Interviewer: The starting design is a nanobody against a DUF6957 family protein from Marinobacter.

Target sequence: MNADTIVRNWYLVDFTQDGKRLEKRVLWGIVVEDRKGRWIPGDWCCTSLVLEEFEDQLFKTRNSLYQADGEGIRMEAPVETVELLRAGYSPDQWEALASIRSTLNSGSTGDS

Starting nanobody: EVQLVESGGGLVQAGGSLRLSCVASGIFSSVDTMAWYRQPPGNERDWVATIEGRATDYADSVKGRFTVSRDNAKNTLYLQMNSLEPEDTATYYCWDDFNEIWGQGTLVTVSS

Folding the sequences together gives this model.
């Protein structure tokens, strides 16, 4: 199989809602090469739903085949985080943002 | 709940133009993947065009004549169809990849 797009520094994100798996997943990564001319090498890419996974980190969406090159991270996340992925934030970035928000909130003086 | 409603279909002479709309209600990401498909009379549903974040892709039979676009403020996907041919006669369907739902379809008839 010949991939349409090669990504590195990738995340395979399985979404949850109310603590339950939705059976929906996307691949997020940095584009190395794109045969279809859809993305610019070096930019981020968030795929449509990943429908199948083959050996050697090969992922199929409805219309495309993605090669995830090198090491990556497989994780779960609340479905709401798809908006961050689709805005170009990697999971490590929005985890850092959530940590920053928690730090600011805990540093507030409250009543009682 | 997500729903898709297509509109803009109708009867047009060959060489003419139509603009289809697909209004999405419910959860919708500004960079989510959406697509147009069409089903010619007596045939299977065929892919026409996809918008995936900033990227667009087209079936060879429509390249240069059709343009897919999106207005995220209105949650609306568009298909601009120019230089229409009788072979473009079909029911056109909108598809939302993340929610895995179809619209009801809008009929386009191109007369010679």
């Amino acid at each position: 199989m010949n991939a349409d797009t090669i990504v590195r520094n990738w995340y395979l994100v399985d979404f949850t809602q109310d603590g339950k798996r939705l059976e929906k997943r996307v691949l997020w990564g940095i584009v190395v090469e794109d045969r279809k001319g859809r993305w610019i090498p070096g930019d981020w890419c968030c795929t449509s739903l990943v429908l199948e996974e083959f050996e050697d980190q090969l992922f199929k969406t409805r219309n495309s085949l993605y090669q995830a090159d090198g090491e990556g991270i497989r994780m779960e996340a609340p479905v709401e985080t798809v908006e961050l992925l689709r805005a170009g934030y990697s999971p490590d970035q929005w985890e850092a943002l959530a940590s920053i928000r928690s730090t600011l909130n805990s540093g507030s003086t409250g009543d009682s | 709940e997500v729903q898709l409603v297509e509109s803009g279909g109708g009867l047009v002479q060959a060489g003419g133009s139509l603009r289809l709309s697909c209004v999405a209600s419910g959860i919708f990401s500004s960079v989510d993947t959406m697509a147009w498909y069409r089903q010619p009379p007596g045939n299977e549903r065929d892919w026409v065009a996809t918008i995936e974040g900033r990227a667009t892709d087209y079936a060879d039979s429509v390249k240069g004549r059709f343009t897919v676009s999106r207005d995220n403020a209105k949650n609306t996907l568009y298909l601009q169809m120019n230089s229409l041919e009788p072979e473009d006669t079909a029911t056109y369907y909108c598809w939302d990849d993340f929610n895995e739902i179809w619209g009801q379809g809008t009929l386009v008839t191109v007369s010679s």

How does it sit?

Designer: All the structures and binding effects here are computed, and none is measured. Numbering runs sequentially along each chain, without an antibody scheme.

In CDR1, D32 forms a salt bridge with target R86, and T33 rests on target S48. In CDR2, E52, R54 and D57 pair with the target's oppositely charged R38, D43 and K36. In CDR3, D97 hydrogen-bonds to the backbone of target L49, while F98 lies against target F15, K24, L49 and V79.

Interviewer: What does E100->D do in CDR3?

Designer: It ranks lower than the start, which remains the incumbent. E100 leans on target L49, whereas aspartate finds no lasting partner. The charge is unchanged, so the shorter reach probably matters.

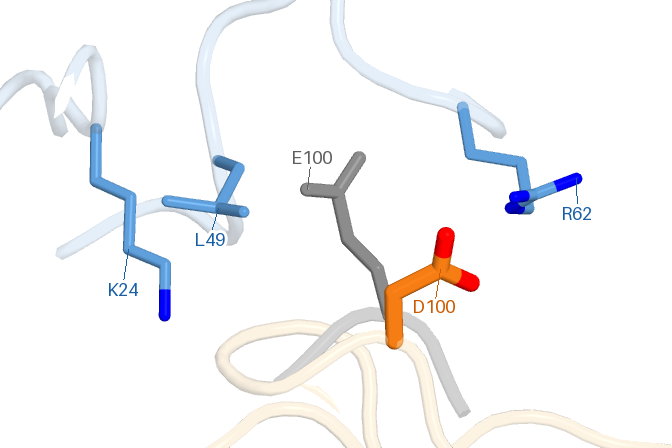
E100->D beside target K24, L49 and R62, with the old side chain gray, the new one orange and target residues blue. The close-ups each come from a single predicted structure, whose polar contacts are dashed; some don't hold up in repeat predictions, and the text doesn't count them.

Interviewer: And G53->Q, in CDR2?

Designer: That replacement is predicted to strengthen binding, and the design becomes the incumbent. Glycine has no steady contact, but glutamine lies against target R86 and hydrogen-bonds to its backbone. A long, neutral polar side chain seems to put unused space to work.

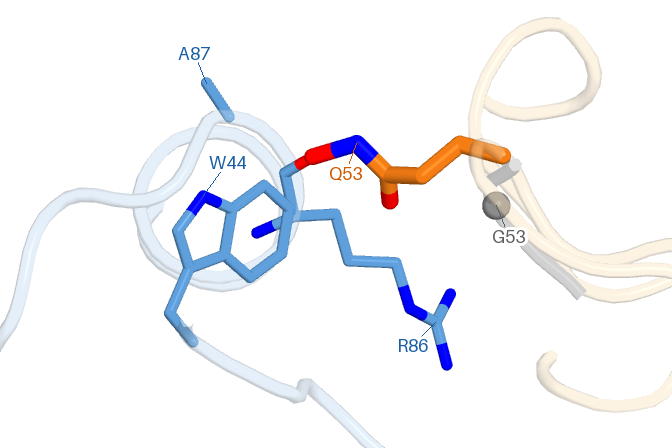
G53->Q with target W44, R86 and A87.

Interviewer: How do S30->L and D32->W fare together in CDR1?

Designer: The design ranks lower. Tryptophan keeps contact with target R86 but gives up the salt bridge, and leucine only grazes target E83, where serine had no regular partner. Either replacement could be responsible.

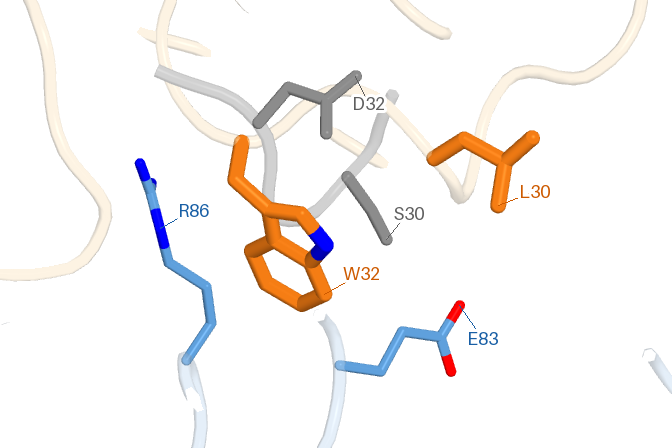
D32->W and S30->L near target E83 and R86.

Interviewer: What about F28->H and V31->I in CDR1, with F98->V in CDR3?

Designer: They are predicted to be very harmful, and no reliable binding arrangement emerges. In the incumbent, F28 rests on target E83, V31 is peripheral, and F98 covers a largely hydrophobic patch. Valine may be too small for that patch, though the effects cannot be separated.

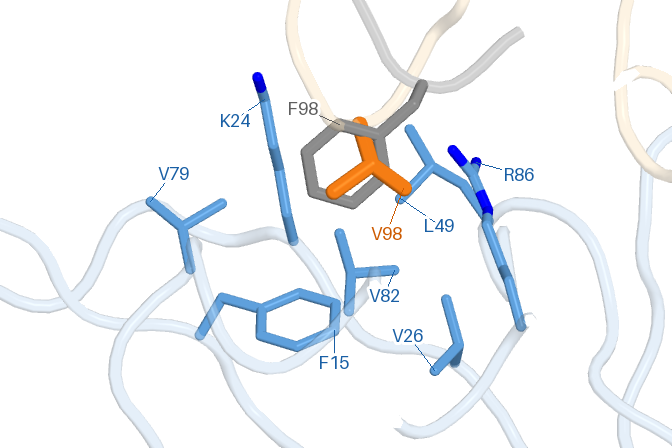
F98->V with target F15, K24, V26, L49 and V79.

Interviewer: Suppose T33->L is paired with E100->F?

Designer: This ranks far lower. Leucine touches target S48 as threonine did, but phenylalanine leaves target L49 and just brushes R62. Binder D97 gains a salt bridge to target R62 while losing its packing on L49, and binder D57 loses target K36 and R38. The added bulk may shift the whole fit.

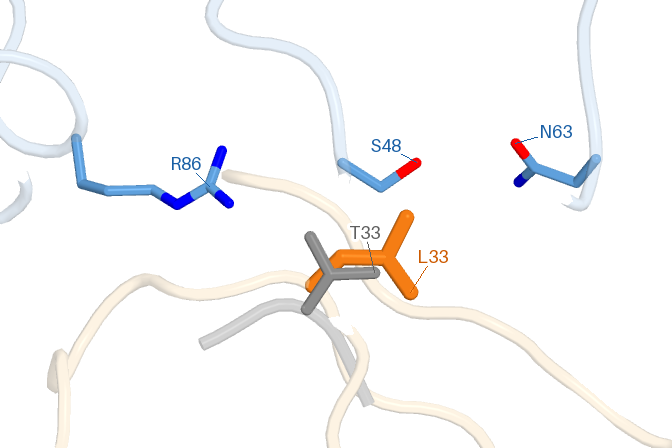
T33->L near target S48, N63 and R86.

Interviewer: What comes of T33->S, E52->W and D97->T?

Designer: Binding is predicted to weaken sharply, and the nanobody cannot be placed with confidence. The original residues touch target S48, W39 and L49, so all three loops are disturbed at once, with no single cause identifiable.

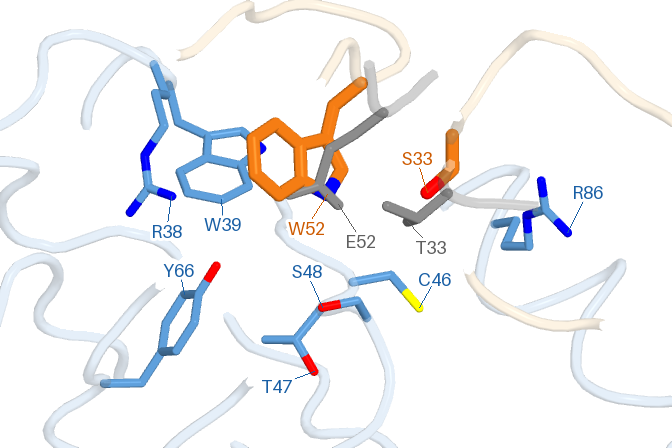
E52->W and T33->S with target R38, W39 and S48.

Interviewer: And D97->N alone?

Designer: It ranks far below the incumbent. Asparagine keeps the packing on target S48 and L49 and the hydrogen bond to the L49 backbone, so the contacts do not explain the drop. My inference is that the negative charge matters, with target R62 nearby.

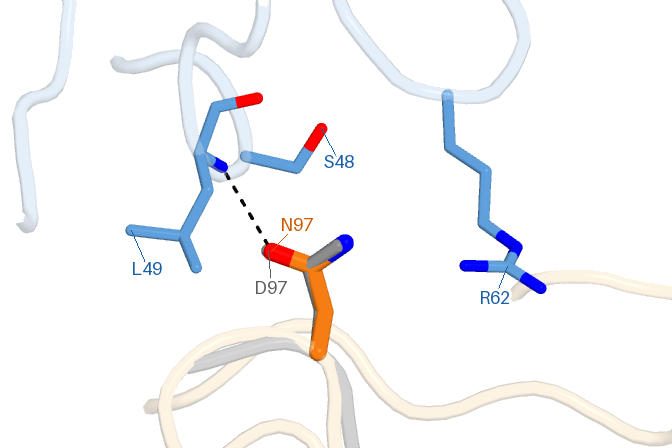
D97->N beside target S48, L49 and R62.

Interviewer: How does the combination of T33->Y, W95->D and D97->Y do?

Designer: It is predicted to be harmful. Y33 extends beyond target S48 to bond with the C46 backbone, D95 turns packing on target R62 into a salt bridge, and Y97 trades target L49 for R62 and N63. Meanwhile, binder D32 and R54 lose their salt bridges. New contacts can come at the expense of established ones.

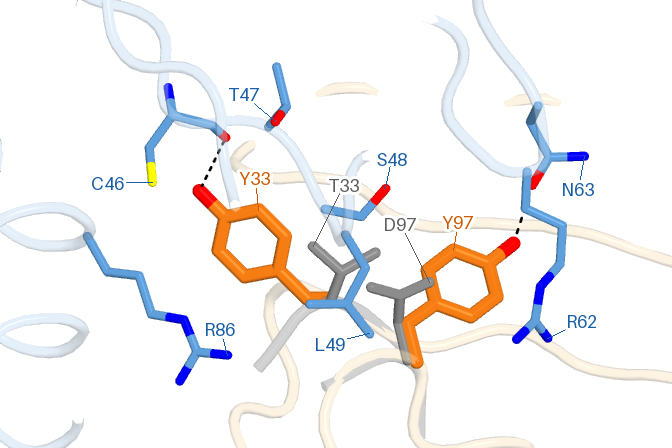
D97->Y and T33->Y with target C46, S48, R62 and N63.

Interviewer: What happens with R54->S and N99->G?

Designer: The design ranks much lower. Arginine pairs with target D43, packs against W44 and bonds to its backbone, and serine holds none of this. Position 99 in CDR3 skims target K24 either way. The lost arginine is the visible suspect, although glycine could also loosen CDR3.

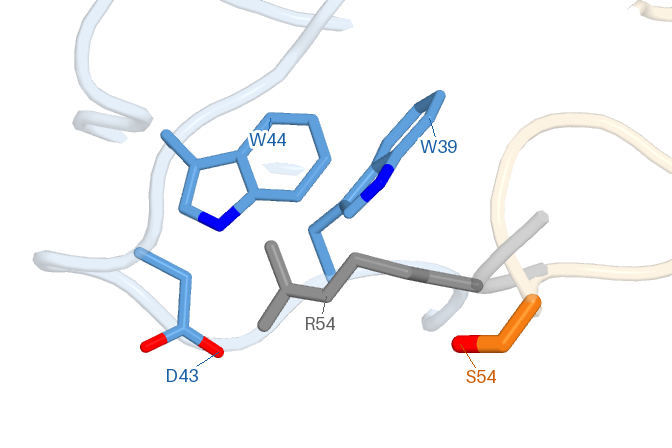
R54->S near target W39, D43 and W44.

Interviewer: How about F28->L with W95->Y?

Designer: Together they are predicted to weaken binding. Position 28 moves from target E83 to V79, while tyrosine stays on target R62 and adds a hydrogen bond. Both side chains shrink, but the contacts offer no clear explanation.

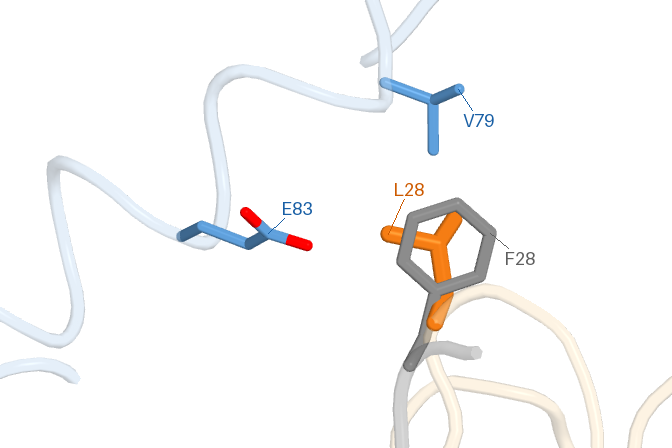
F28->L with target V79 and E83.

Interviewer: What does R54->I do on its own?

Designer: It ranks lower. Isoleucine has no charge to offer target D43 and also loses W44. Binder S29 gains a hydrogen bond to target E83, apparently too little to compensate.

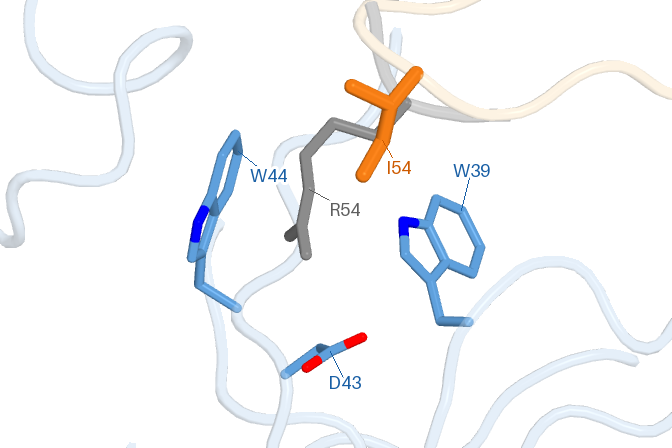
R54->I near target W39, D43 and W44.

Interviewer: And R54->L?

Designer: Leucine is predicted to be harmful too. It has no stable target contact, and binder D57 slips off target R38. Taken with serine and isoleucine, this suggests that the position needs arginine's reach and positive charge.

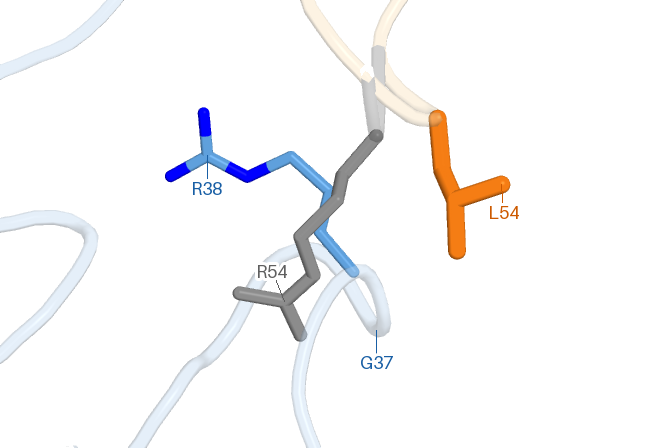
R54->L near target G37 and R38, with the old binder laid onto the new pose.

Interviewer: What is the effect of F98->I?

Designer: The design ranks far lower and has no dependable pose. Phenylalanine lies among target F15, L49, V79 and K24, with its backbone bonded to K24. Isoleucine is also hydrophobic, so the ring's size and flat shape probably count.

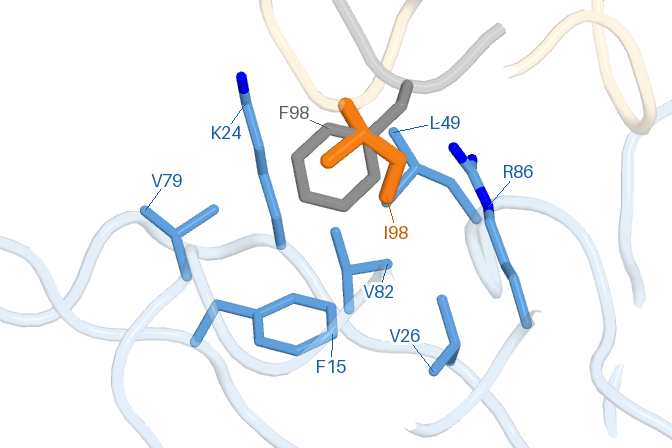
F98->I among target F15, K24, L49 and V79.

Interviewer: What if D32->W is combined with A55->G in CDR2?

Designer: This ranks higher and takes over as the incumbent. Tryptophan gives up the salt bridge to target R86 but packs on W44, C46 and R86, and bonds to the C46 backbone. Glycine retains only a faint touch on target R38. Binder Q53 now reaches target W39 and the backbones of W44 and C46, though binder D57's salt bridge and some other CDR2 packing go.

The same tryptophan ranks lower alongside S30->L, so its effect may depend on its neighbors. Neither replacement here can take sole credit.

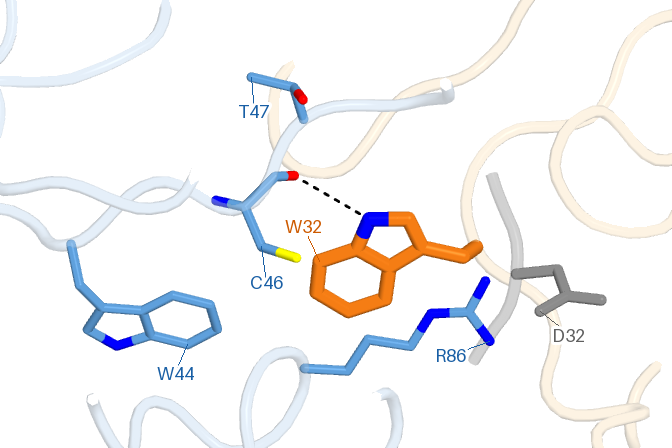
D32->W with target W44, C46, T47 and R86.

Interviewer: How does F98->I fare in this background?

Designer: Again it is predicted to weaken binding greatly, leaving no trustworthy pose. In this incumbent the ring also touches target V26 and V82, and the altered CDR1 and CDR2 do not make up for its removal.

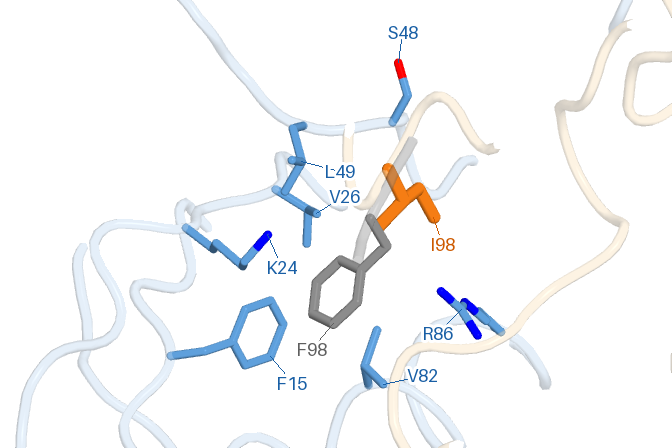
F98->I among target F15, V26, L49 and V82.

Interviewer: And G55->L together with F98->Y?

Designer: The pair ranks far lower, without a settled placement. Tyrosine's hydroxyl may be unwelcome in the hydrophobic patch that phenylalanine occupies, or leucine may crowd target R38, which glycine hardly touches. This design cannot distinguish the two.

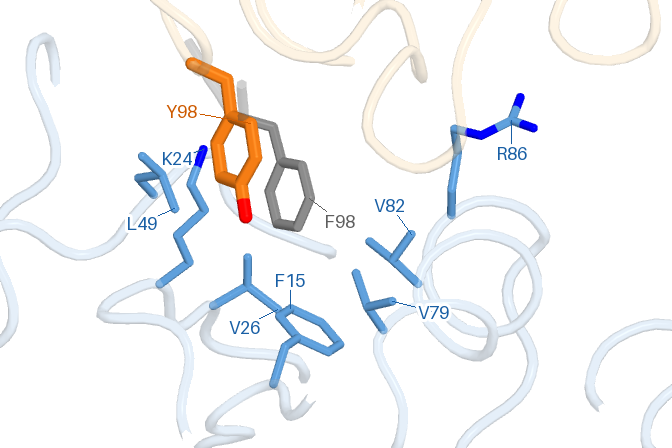
F98->Y with target F15, V26, L49, V79 and V82.

Interviewer: What do S30->T, V31->L and N99->L bring?

Designer: They are predicted to be helpful, and this design is the new incumbent. S30 had come to hydrogen-bond with target E83 and R86; threonine keeps only the backbone bond to R86 but adds packing there. Position 31 has no steady contact before or after. L99 bonds through its backbone to target K24, which asparagine only skimmed, and binder S29 settles against target E83. Better loop positioning may explain the gain, which belongs to the set as a whole.

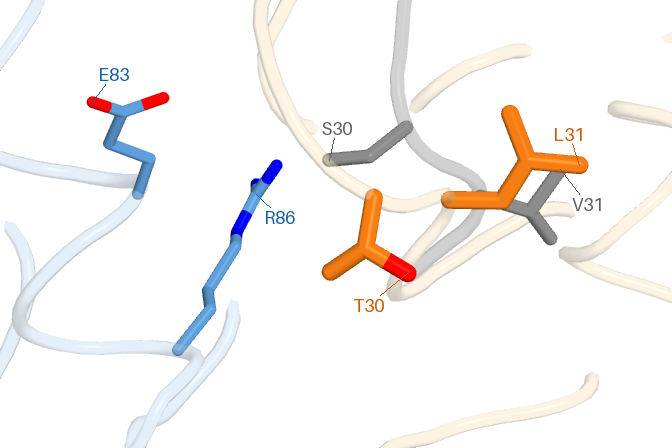
S30->T and V31->L near target E83 and R86.

Interviewer: What follows from T33->S, D97->A and E100->M?

Designer: They are predicted to be severely harmful, with no convincing complex. The original residues cover target S48 and L49, and D97 has a salt bridge with target R62 in this incumbent. Removing that charge fits the asparagine result, but the other replacements may contribute.

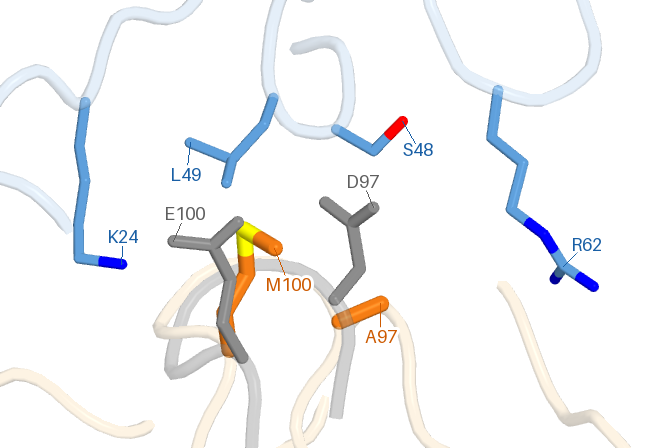
D97->A and E100->M with target K24, S48, L49 and R62.

Interviewer: And S29->T in CDR1?

Designer: It is predicted to be harmless, ranking about level, so the incumbent stays. Threonine keeps the hydrogen bond to target R86, while binder T30 shifts its packing from R86 to E83, taking over from position 29. At target K24, a salt bridge from binder E100 appears as L99's backbone bond goes. The exchanges seem to cancel.

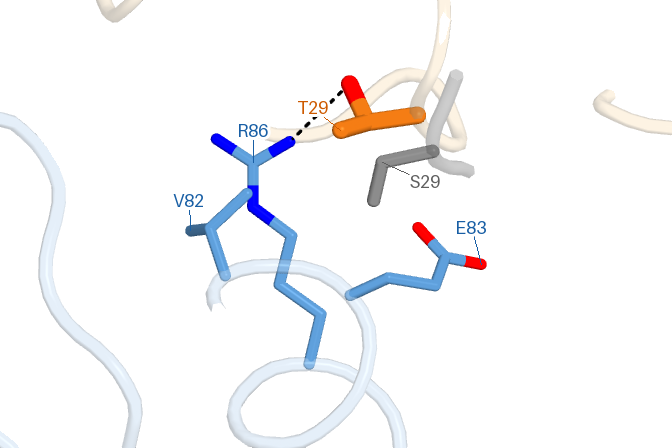
S29->T beside target V82, E83 and R86.

Interviewer: Which design is best overall?

Designer: The one carrying S30->T, V31->L, D32->W, G53->Q, A55->G and N99->L. It ranks far higher than the start, and its interface is modelled with confidence.

Final nanobody: EVQLVESGGGLVQAGGSLRLSCVASGIFSTLWTMAWYRQPPGNERDWVATIEQRGTDYADSVKGRFTVSRDNAKNTLYLQMNSLEPEDTATYYCWDDFLEIWGQGTLVTVSS

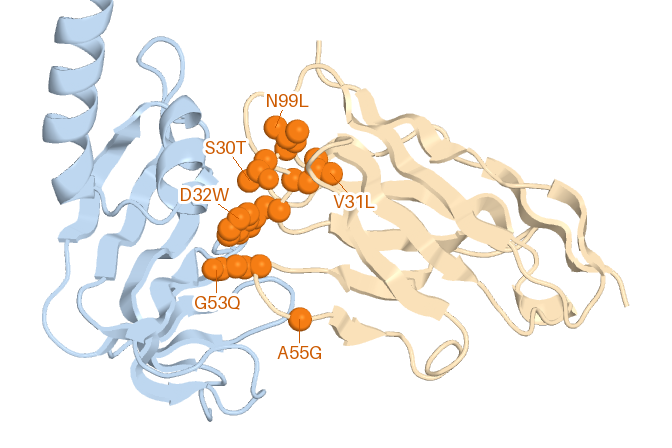
The whole final complex, with the target pale blue, the binder pale orange and side chains that differ from the start as orange spheres.

Interviewer: So what does this target want from a binder?

Designer: The predictions favor phenylalanine at binder position 98, against target F15, K24, V26, L49, V79 and V82. They favor aspartate at 97, by target L49 and R62, and arginine at 54, reaching target D43. Glutamate at 100 suits target L49 better than the shorter aspartate.

They also favor glutamine at 53 and, in combination with glycine at 55, tryptophan at 32, both bonding to the backbone of the target strand containing W44 and C46. Small hydroxyl-bearing residues at 29 and 30 sit well by the helix carrying target E83 and R86. Binder F28, T33 and E52 complete the interface, though none is tested alone.

The predictions argue against trading the ring at 98 for a branched side chain, removing the charge at 54 or 97, and accepting new contacts that displace established ones.